# Exploring a minibinder for single-stranded DNA-binding protein

The target is single-stranded DNA-binding protein from Bacilli.

Target sequence: MNQVALVGNITKDLVLKEHSSGRVNTTFVLAVNRSFKNANGEVATDFVLCSVWGRSAENLVRHCGKGSLVGVSGSIQTRNYEREDQSKVYVTEVMCSDIRFLSKSAKPQHTEMRTHSSTEPKRFEEAKTTETALPIF

Starting binder sequence: SEYIVDAVVDLAESAFRRADSPRSSVLVTVSVGGQSLTRTLRASSRRDERRALRRLRRDVRRFMRRVEAQ

Structure prediction before any mutation:
């Protein structure tokens, strides 16, 4: 069993990927600071690869972008792909099952982007989406 | 803020439910304002889960107060 919950900042603008099946996903990197300073007095940052499918992916891309504070929970999974020389690259990611939007609305008004993909992972589970309105000050 | 505290606890609770195991373990890391908190939650029963989530809520609340005071 492996389950993680992370709160951190999205590192780049998001792109929604649409597959031939009609399913959608987005893959993003979450910046998560360590809880201590290293020997140089610096706080190291972990850059965690995350993936999410379905309506949660659509909502994430619509409401969030670079710098957005989000919370995720999910499981660690691996996948691989082949380079041109046929060597395999193994990728470890958090497959998100739940996402929370935690920053104030800072997303661009018109920056939902889609790309089409002809490939889709063999198996996936749709993430639970809990859209939470930001509090009014 | 309390909003983030609630979200963290909800995420951890969802993770416990997905573990589908009587001996569940959830790693929680919260990174806000250049600071972070890490906790490993362990539970062997639903009673243990509730207790762990209560402790998590206290710890995250205290953490958020530190973050917001800076």
């Amino acid at each position: 069993m492996n389950q993680v919950a992370l709160v951190g900042n999205i590192t780049k603008d998001l792109v929604l990927k649409e597959h031939s099946s009609g399913r959608v996903n987005t893959t993003f990197v979450l910046a998560v600071n360590r809880s201590f300073k290293n020997a140089n007095g610096e706080v190291a940052t972990d850059f965690v690869l995350c993936s999410v499918w379905g309506r949660s992916a659509e909502n994430l891309v619509r409401h969030c972008g670079k710098g957005s504070l989000v919370g995720v929970s999910g499981s660690i999974q691996t996948r691989n792909y082949e380079r041109e020389d046929q060597s395999k690259v193994y990728v470890t990611e958090v497959m998100c099952s739940d996402i929370r939007f935690l920053s104030k609305s800072a997303k661009p008004q018109h920056t939902e982007m889609r790309t089409h993909s002809s490939t889709e992972p063999k198996r996936f589970e749709e993430a639970k989406t809990t859209e939470t309105a930001l509090p009014i000050f | 803020s309390e909003y983030i505290v609630d979200a963290v606890v909800d995420l951890a609770e969802s993770a416990f439910r997905r573990a589908d195991s009587p001996r569940s373990s959830v790693l929680v890391t919260v990174s806000v304002g250049g600071q972070s908190l890490t906790r490993t939650l362990r539970a062997s029963s639903r009673r243990d889960e509730r207790r762990a989530l209560r402790r998590l809520r206290r710890d995250v609340r205290r953490f958020m107060r530190r973050v917001e005071a800076q």

Every structure and every effect on binding described here is a computer prediction, not a measurement.

## 1. Threonine 29 to alanine

Changing threonine 29 to alanine, in the binder's first strand, should make binding tighter. Both residues form backbone hydrogen bonds with target Ala5 and Val7, but only threonine rests against target Val32. Losing a contact does not explain the gain, though a smaller side chain may let the paired strands settle together. This variant becomes the baseline.

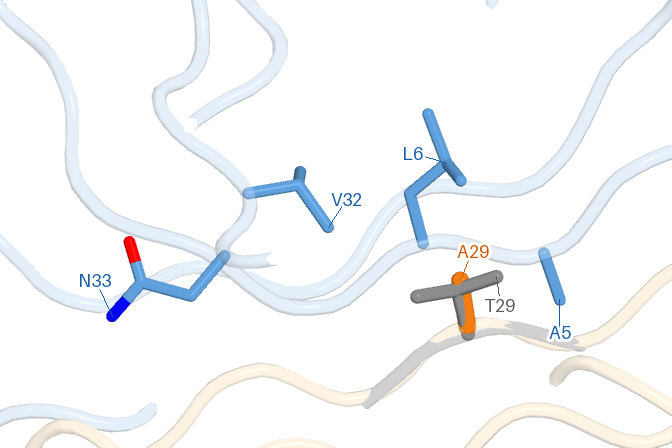
Threonine 29 to alanine, with the old side chain gray, the new one orange, and target Ala5, Leu6, Val32 and Asn33 blue. Each close-up shows one of several predicted models, with close polar atoms joined by dashes; the text counts only contacts that most of the models share.

## 2. Leucine 11 to glycine

The leucine 11 to glycine variant should bind far less avidly than the baseline. From the binder's helix, Leu11 covers target Gly71, Val72, Ser73, Asp98 and Arg100. With glycine, the binder cannot be placed reliably, probably because the change removes a hydrophobic anchor and makes the helix more flexible. Leucine stays.

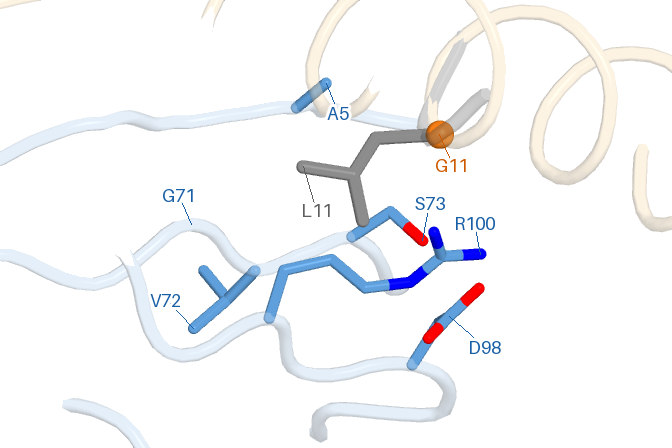
Leucine 11 to glycine, laid onto the earlier design's pose, near target Gly71, Val72, Ser73, Asp98 and Arg100.

## 3. Alanine 15 to asparagine

For the binder carrying alanine 15 to asparagine, predicted association is strongly disfavored relative to the baseline. This helix position still touches target Gln3 and gains a hydrogen bond to the backbone of target Val4. However, binder Ser14 switches its hydrogen bond from target Asp98 to Ser73, and binder Arg18 loses its bond to the backbone of target Ser97. Accommodating asparagine seems to disturb its neighbors, and alanine stays.

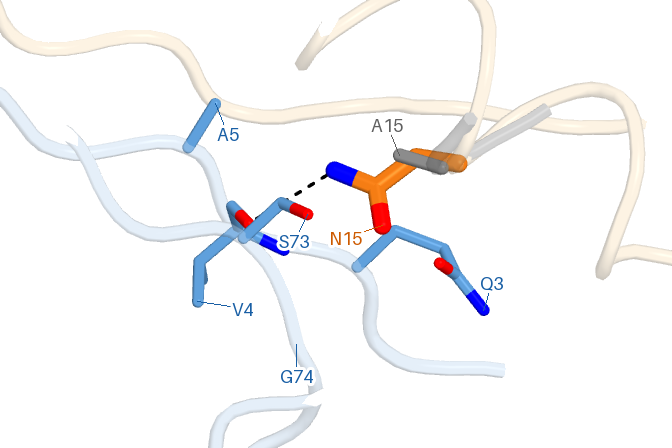
Alanine 15 to asparagine, beside target Gln3, Val4 and Ser73.

## 4. Phenylalanine 16 to leucine

With phenylalanine 16 changed to leucine, predicted affinity holds roughly steady. Neither residue makes lasting contact with the target, which may explain the tolerance at this helix position. Binder Ser14, Ala15 and Arg18 lose contacts with target Asp98, Gln3 and Ser97, respectively, at little apparent cost, so the similar losses with Asn15 probably do not explain that result alone. The change is not kept.

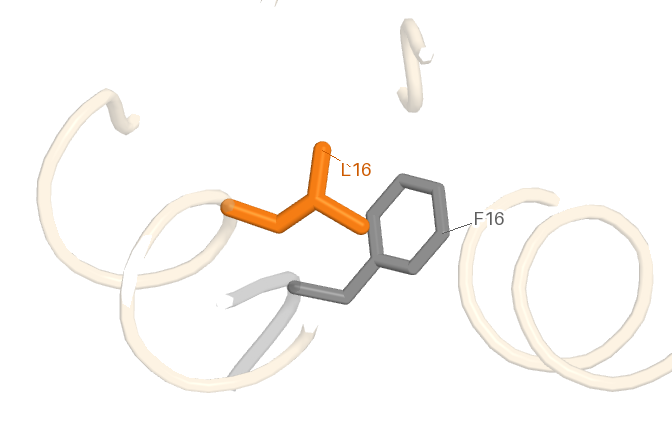
Phenylalanine 16 to leucine, with no target residue close enough to draw.

## 5. Serine 36 to glutamate

Changing serine 36 to glutamate should make binding much weaker. In the binder's second strand, serine hydrogen-bonds to the target backbone at Asn33, Arg34 and Ser35. Glutamate lies along that stretch without those bonds and brings its negative charge near target Asp46, while binder Ser31 stops nestling against target Asn33. Both bulk and repulsion may contribute, and the baseline stands.

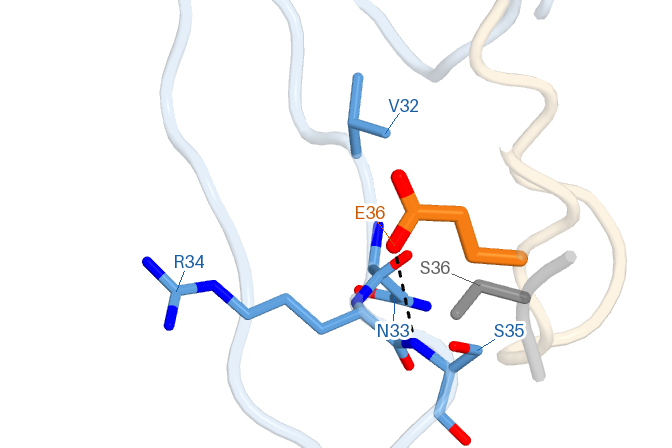
Serine 36 to glutamate, alongside target Val32, Asn33, Arg34 and Ser35.

## 6. Tyrosine 3 to glutamate

The tyrosine 3 to glutamate variant should bind less avidly than the baseline. Near the start of the binder's helix, Tyr3 leans against target Leu102 and Lys104 and hydrogen-bonds to the Leu102 backbone. Glutamate finds no stable partner, suggesting that a negative charge cannot replace the ring's broad surface, even near a lysine. Tyrosine stays.

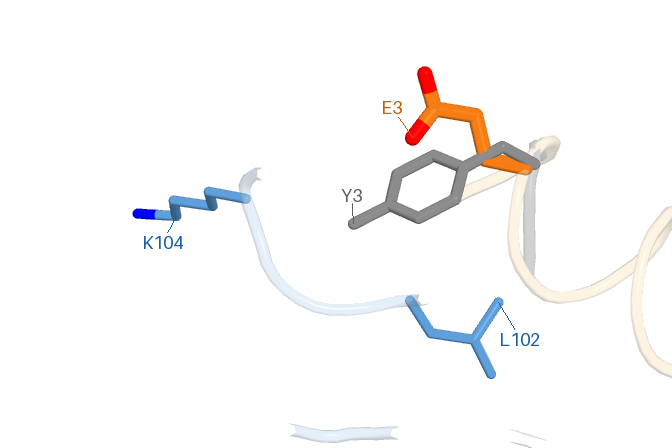
Tyrosine 3 to glutamate, near target Leu102 and Lys104.

## 7. Alanine 7 to glutamate

For the binder carrying alanine 7 to glutamate, association is predicted to be less favorable. Alanine touches target Arg100 from the helix. Glutamate keeps that contact, adds a salt bridge to it and reaches target Leu102, while binder Tyr3 shifts its hydrogen bond from the backbone of target Leu102 to that of Phe101. These contacts do not readily explain the loss, but they show that a new salt bridge need not improve a design. Alanine stays.

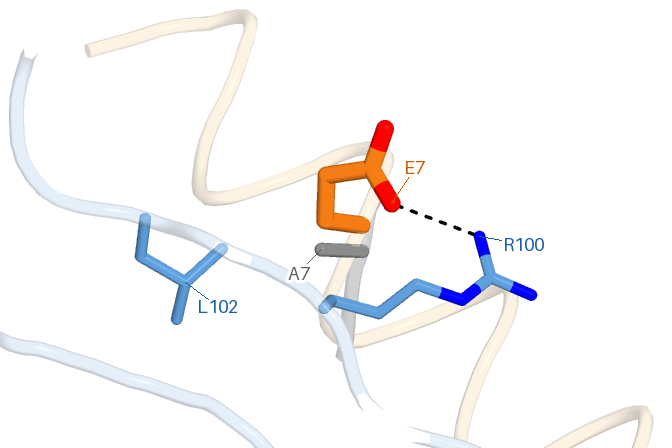
Alanine 7 to glutamate, beside target Arg100 and Leu102.

## 8. Serine 31 to glutamine

With serine 31 changed to glutamine, predicted affinity falls sharply. In the binder's first strand, Ser31 pairs backbone to backbone with target Val7, sits against target Val32 and Asn33, and hydrogen-bonds to the Asn33 backbone. Glutamine leaves the binder's position uncertain. Although also polar, it may be too long for this spot, and it is dropped.

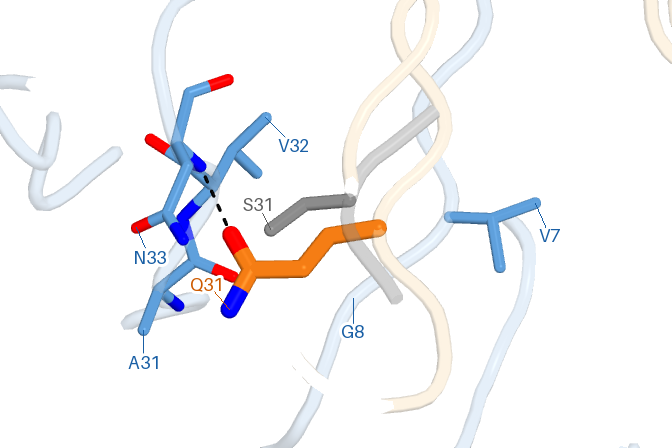
Serine 31 to glutamine, among target Val7, Gly8, Val32 and Asn33.

## 9. Leucine 27 to methionine

Changing leucine 27 to methionine should leave binding about the same. This first-strand position keeps its backbone hydrogen bonds to target Gln3 and Ala5 but loses leucine's contact with target Val4. The backbone pairing appears to matter more than the choice between these similarly sized hydrophobic side chains. The baseline keeps leucine.

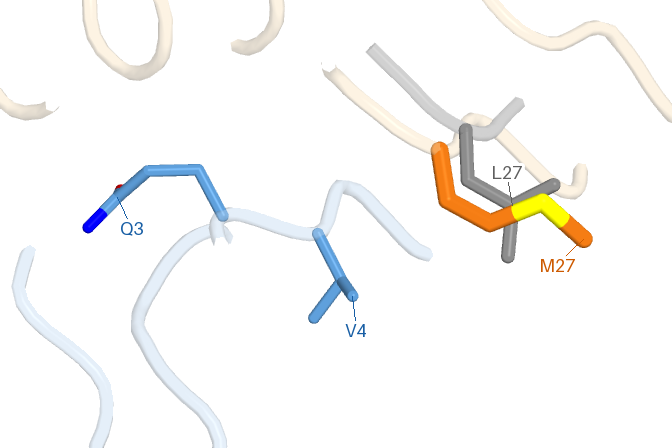
Leucine 27 to methionine, next to target Gln3 and Val4.

## 10. Serine 31 to phenylalanine

The serine 31 to phenylalanine variant should bind far less avidly than the baseline. Where serine fits against target Val7, Val32 and Asn33, phenylalanine yields no dependable bound arrangement. A polar replacement and an aromatic one fare alike, pointing to limited room or a need for serine's hydroxyl. Serine stays.

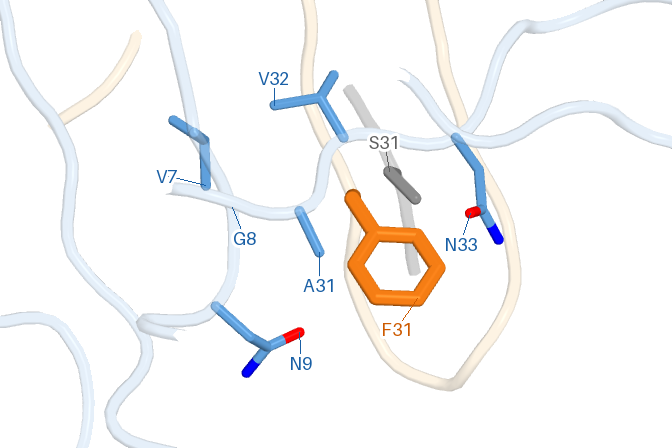
Serine 31 to phenylalanine, among target Val7, Gly8, Asn9, Val32 and Asn33.

## 11. Valine 32 to alanine

For the binder carrying valine 32 to alanine, predicted association is strongly disfavored. The binder's Val32, in its first strand, meets target Leu69, and with alanine the complex cannot be modelled with confidence. Valine probably supplies important hydrophobic contact, and its branched shape also suits a strand better than alanine does. The change is dropped.

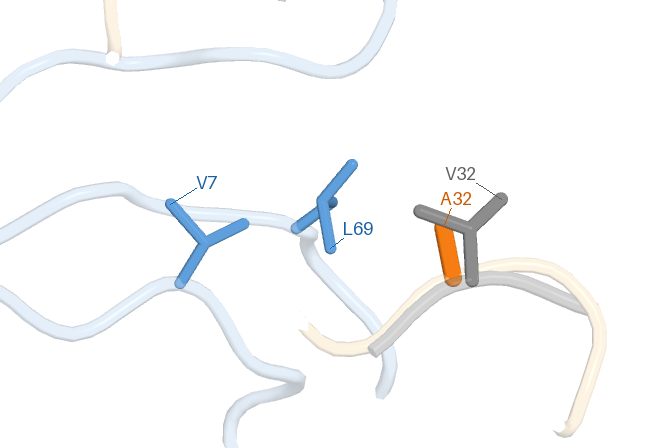
Binder valine 32 to alanine, near target Val7 and Leu69.

## 12. Alanine 15 to leucine

With alanine 15 changed to leucine, predicted affinity drops steeply. Alanine tucks against target Gln3, whereas leucine leaves the binder without a reliable placement. A branched, greasy side chain may fit poorly beside this polar part of the target. Alanine stays.

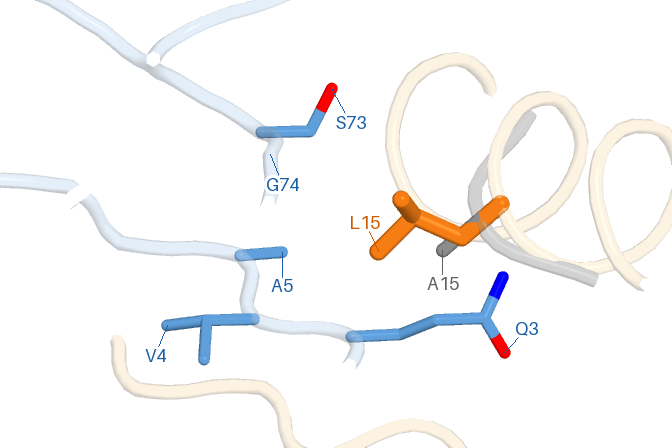
Alanine 15 to leucine, beside target Gln3, Ser73 and Gly74.

## 13. Serine 36 to glycine

Changing serine 36 to glycine should make binding tighter. Glycine gives up serine's hydrogen bonds to target Asn33, Arg34 and Ser35 and only grazes those residues, but binder Ser31 gains a further hydrogen bond to target Asn33. Removing the side chain may let this stretch of target settle against the binder's first strand. The variant, carrying Ala29 and Gly36, becomes the baseline.

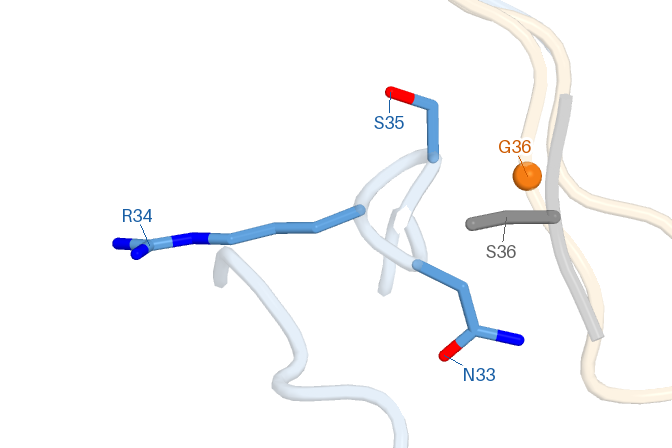
Serine 36 to glycine, alongside target Asn33, Arg34 and Ser35.

## 14. Alanine 15 to glutamate

The alanine 15 to glutamate variant should bind about as well as the baseline. Alanine now only brushes target Gln3, while glutamate lies against target Gln3, Ser73 and Gly74 and forms hydrogen bonds with them and with target Ser97. Meanwhile, binder Arg18 and Gly34 lose hydrogen bonds to target Ser97 and Asn33, respectively. Glutamate's reach to polar partners may just repay the cost of fitting it in, something shorter asparagine and nonpolar leucine apparently cannot manage. The change is not kept.

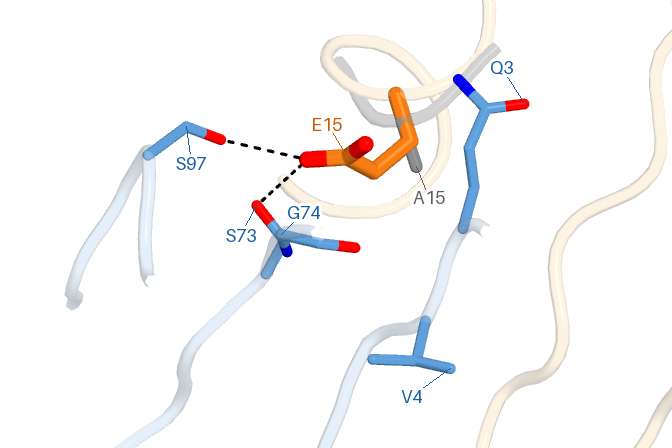
Alanine 15 to glutamate, among target Gln3, Ser73, Gly74 and Ser97.

## 15. Alanine 15 to tryptophan

For the binder carrying alanine 15 to tryptophan, association is expected to be far less favorable. Alanine's light touch on target Gln3 gives way to a complex with no trustworthy geometry. The rigid rings are probably too bulky, and they cannot offer glutamate's network of hydrogen bonds. The baseline stands.

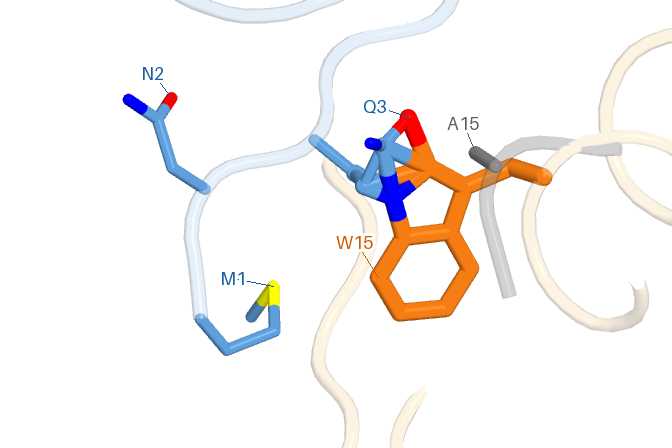
Alanine 15 to tryptophan, near target Met1, Asn2 and Gln3.

## 16. Glycine 36 to leucine

With glycine 36 changed to leucine, predicted affinity falls a long way. Leucine presses against target Asn33, Arg34 and Ser35, which glycine only skims, but binder Ser31 loses its close fit and its added hydrogen bond with target Asn33. Binder Arg18 also trades its bond to target Ser97 for bonds to Gln3 and Ser73. Since uncharged leucine and charged glutamate both fare badly here, bulk is the likely shared problem. Glycine stays.

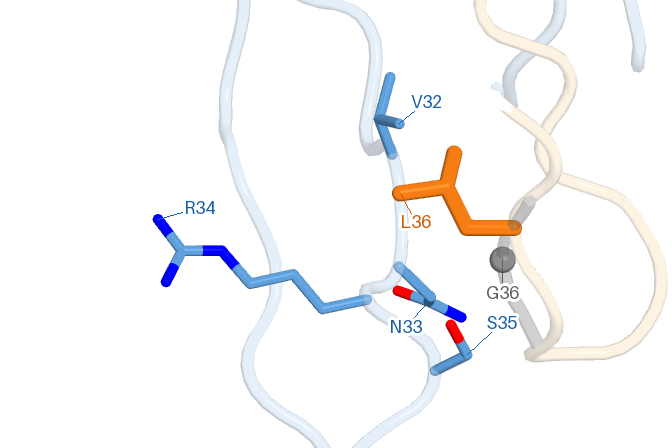
Glycine 36 to leucine, alongside target Val32, Asn33, Arg34 and Ser35.

## What this target wants from a binder

The best design combines threonine 29 to alanine with serine 36 to glycine. It is predicted to bind far better than the starting design, with a confidently modelled interface.

Final binder sequence: SEYIVDAVVDLAESAFRRADSPRSSVLVAVSVGGQGLTRTLRASSRRDERRALRRLRRDVRRFMRRVEAQ

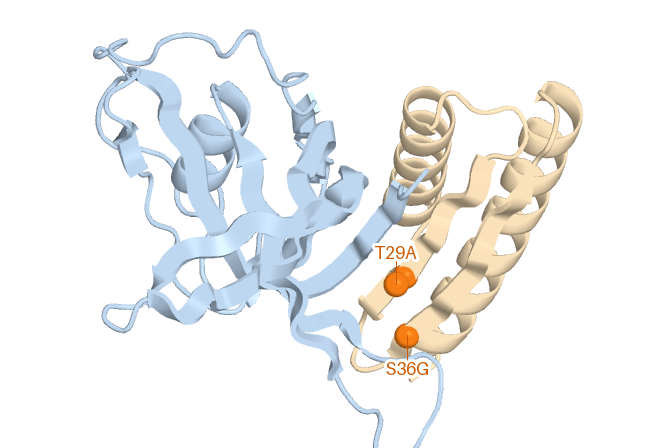
The whole final complex, with the target pale blue, the binder pale orange, and side chains that differ from the start as orange spheres.

The predictions favor a binder strand whose positions 27, 29 and 31 pair with the backbone of target Gln3, Ala5 and Val7. Leucine and methionine both serve at 27, and alanine is preferred to threonine at 29. Binder Val30 and Val32 add hydrophobic contact with target Val7 and Leu69. Near target Asn33, small binder residues do best: serine at 31 and glycine at 36.

On the binder's helix, the predictions favor aromatic Tyr3 against target Leu102 and hydrophobic Leu11 over target Gly71 to Ser73. Small Ala7 sits beside target Arg100, which forms a salt bridge with binder Asp10. Position 15 suits alanine and tolerates glutamate.

They argue against trimming binder Leu11 or Val32, placing larger side chains at 31 or 36, using glutamate at 3 or 7, and putting asparagine, leucine or tryptophan at 15. Overall, they favor keeping the hydrophobic anchors while leaving room around target Val32 to Ser35.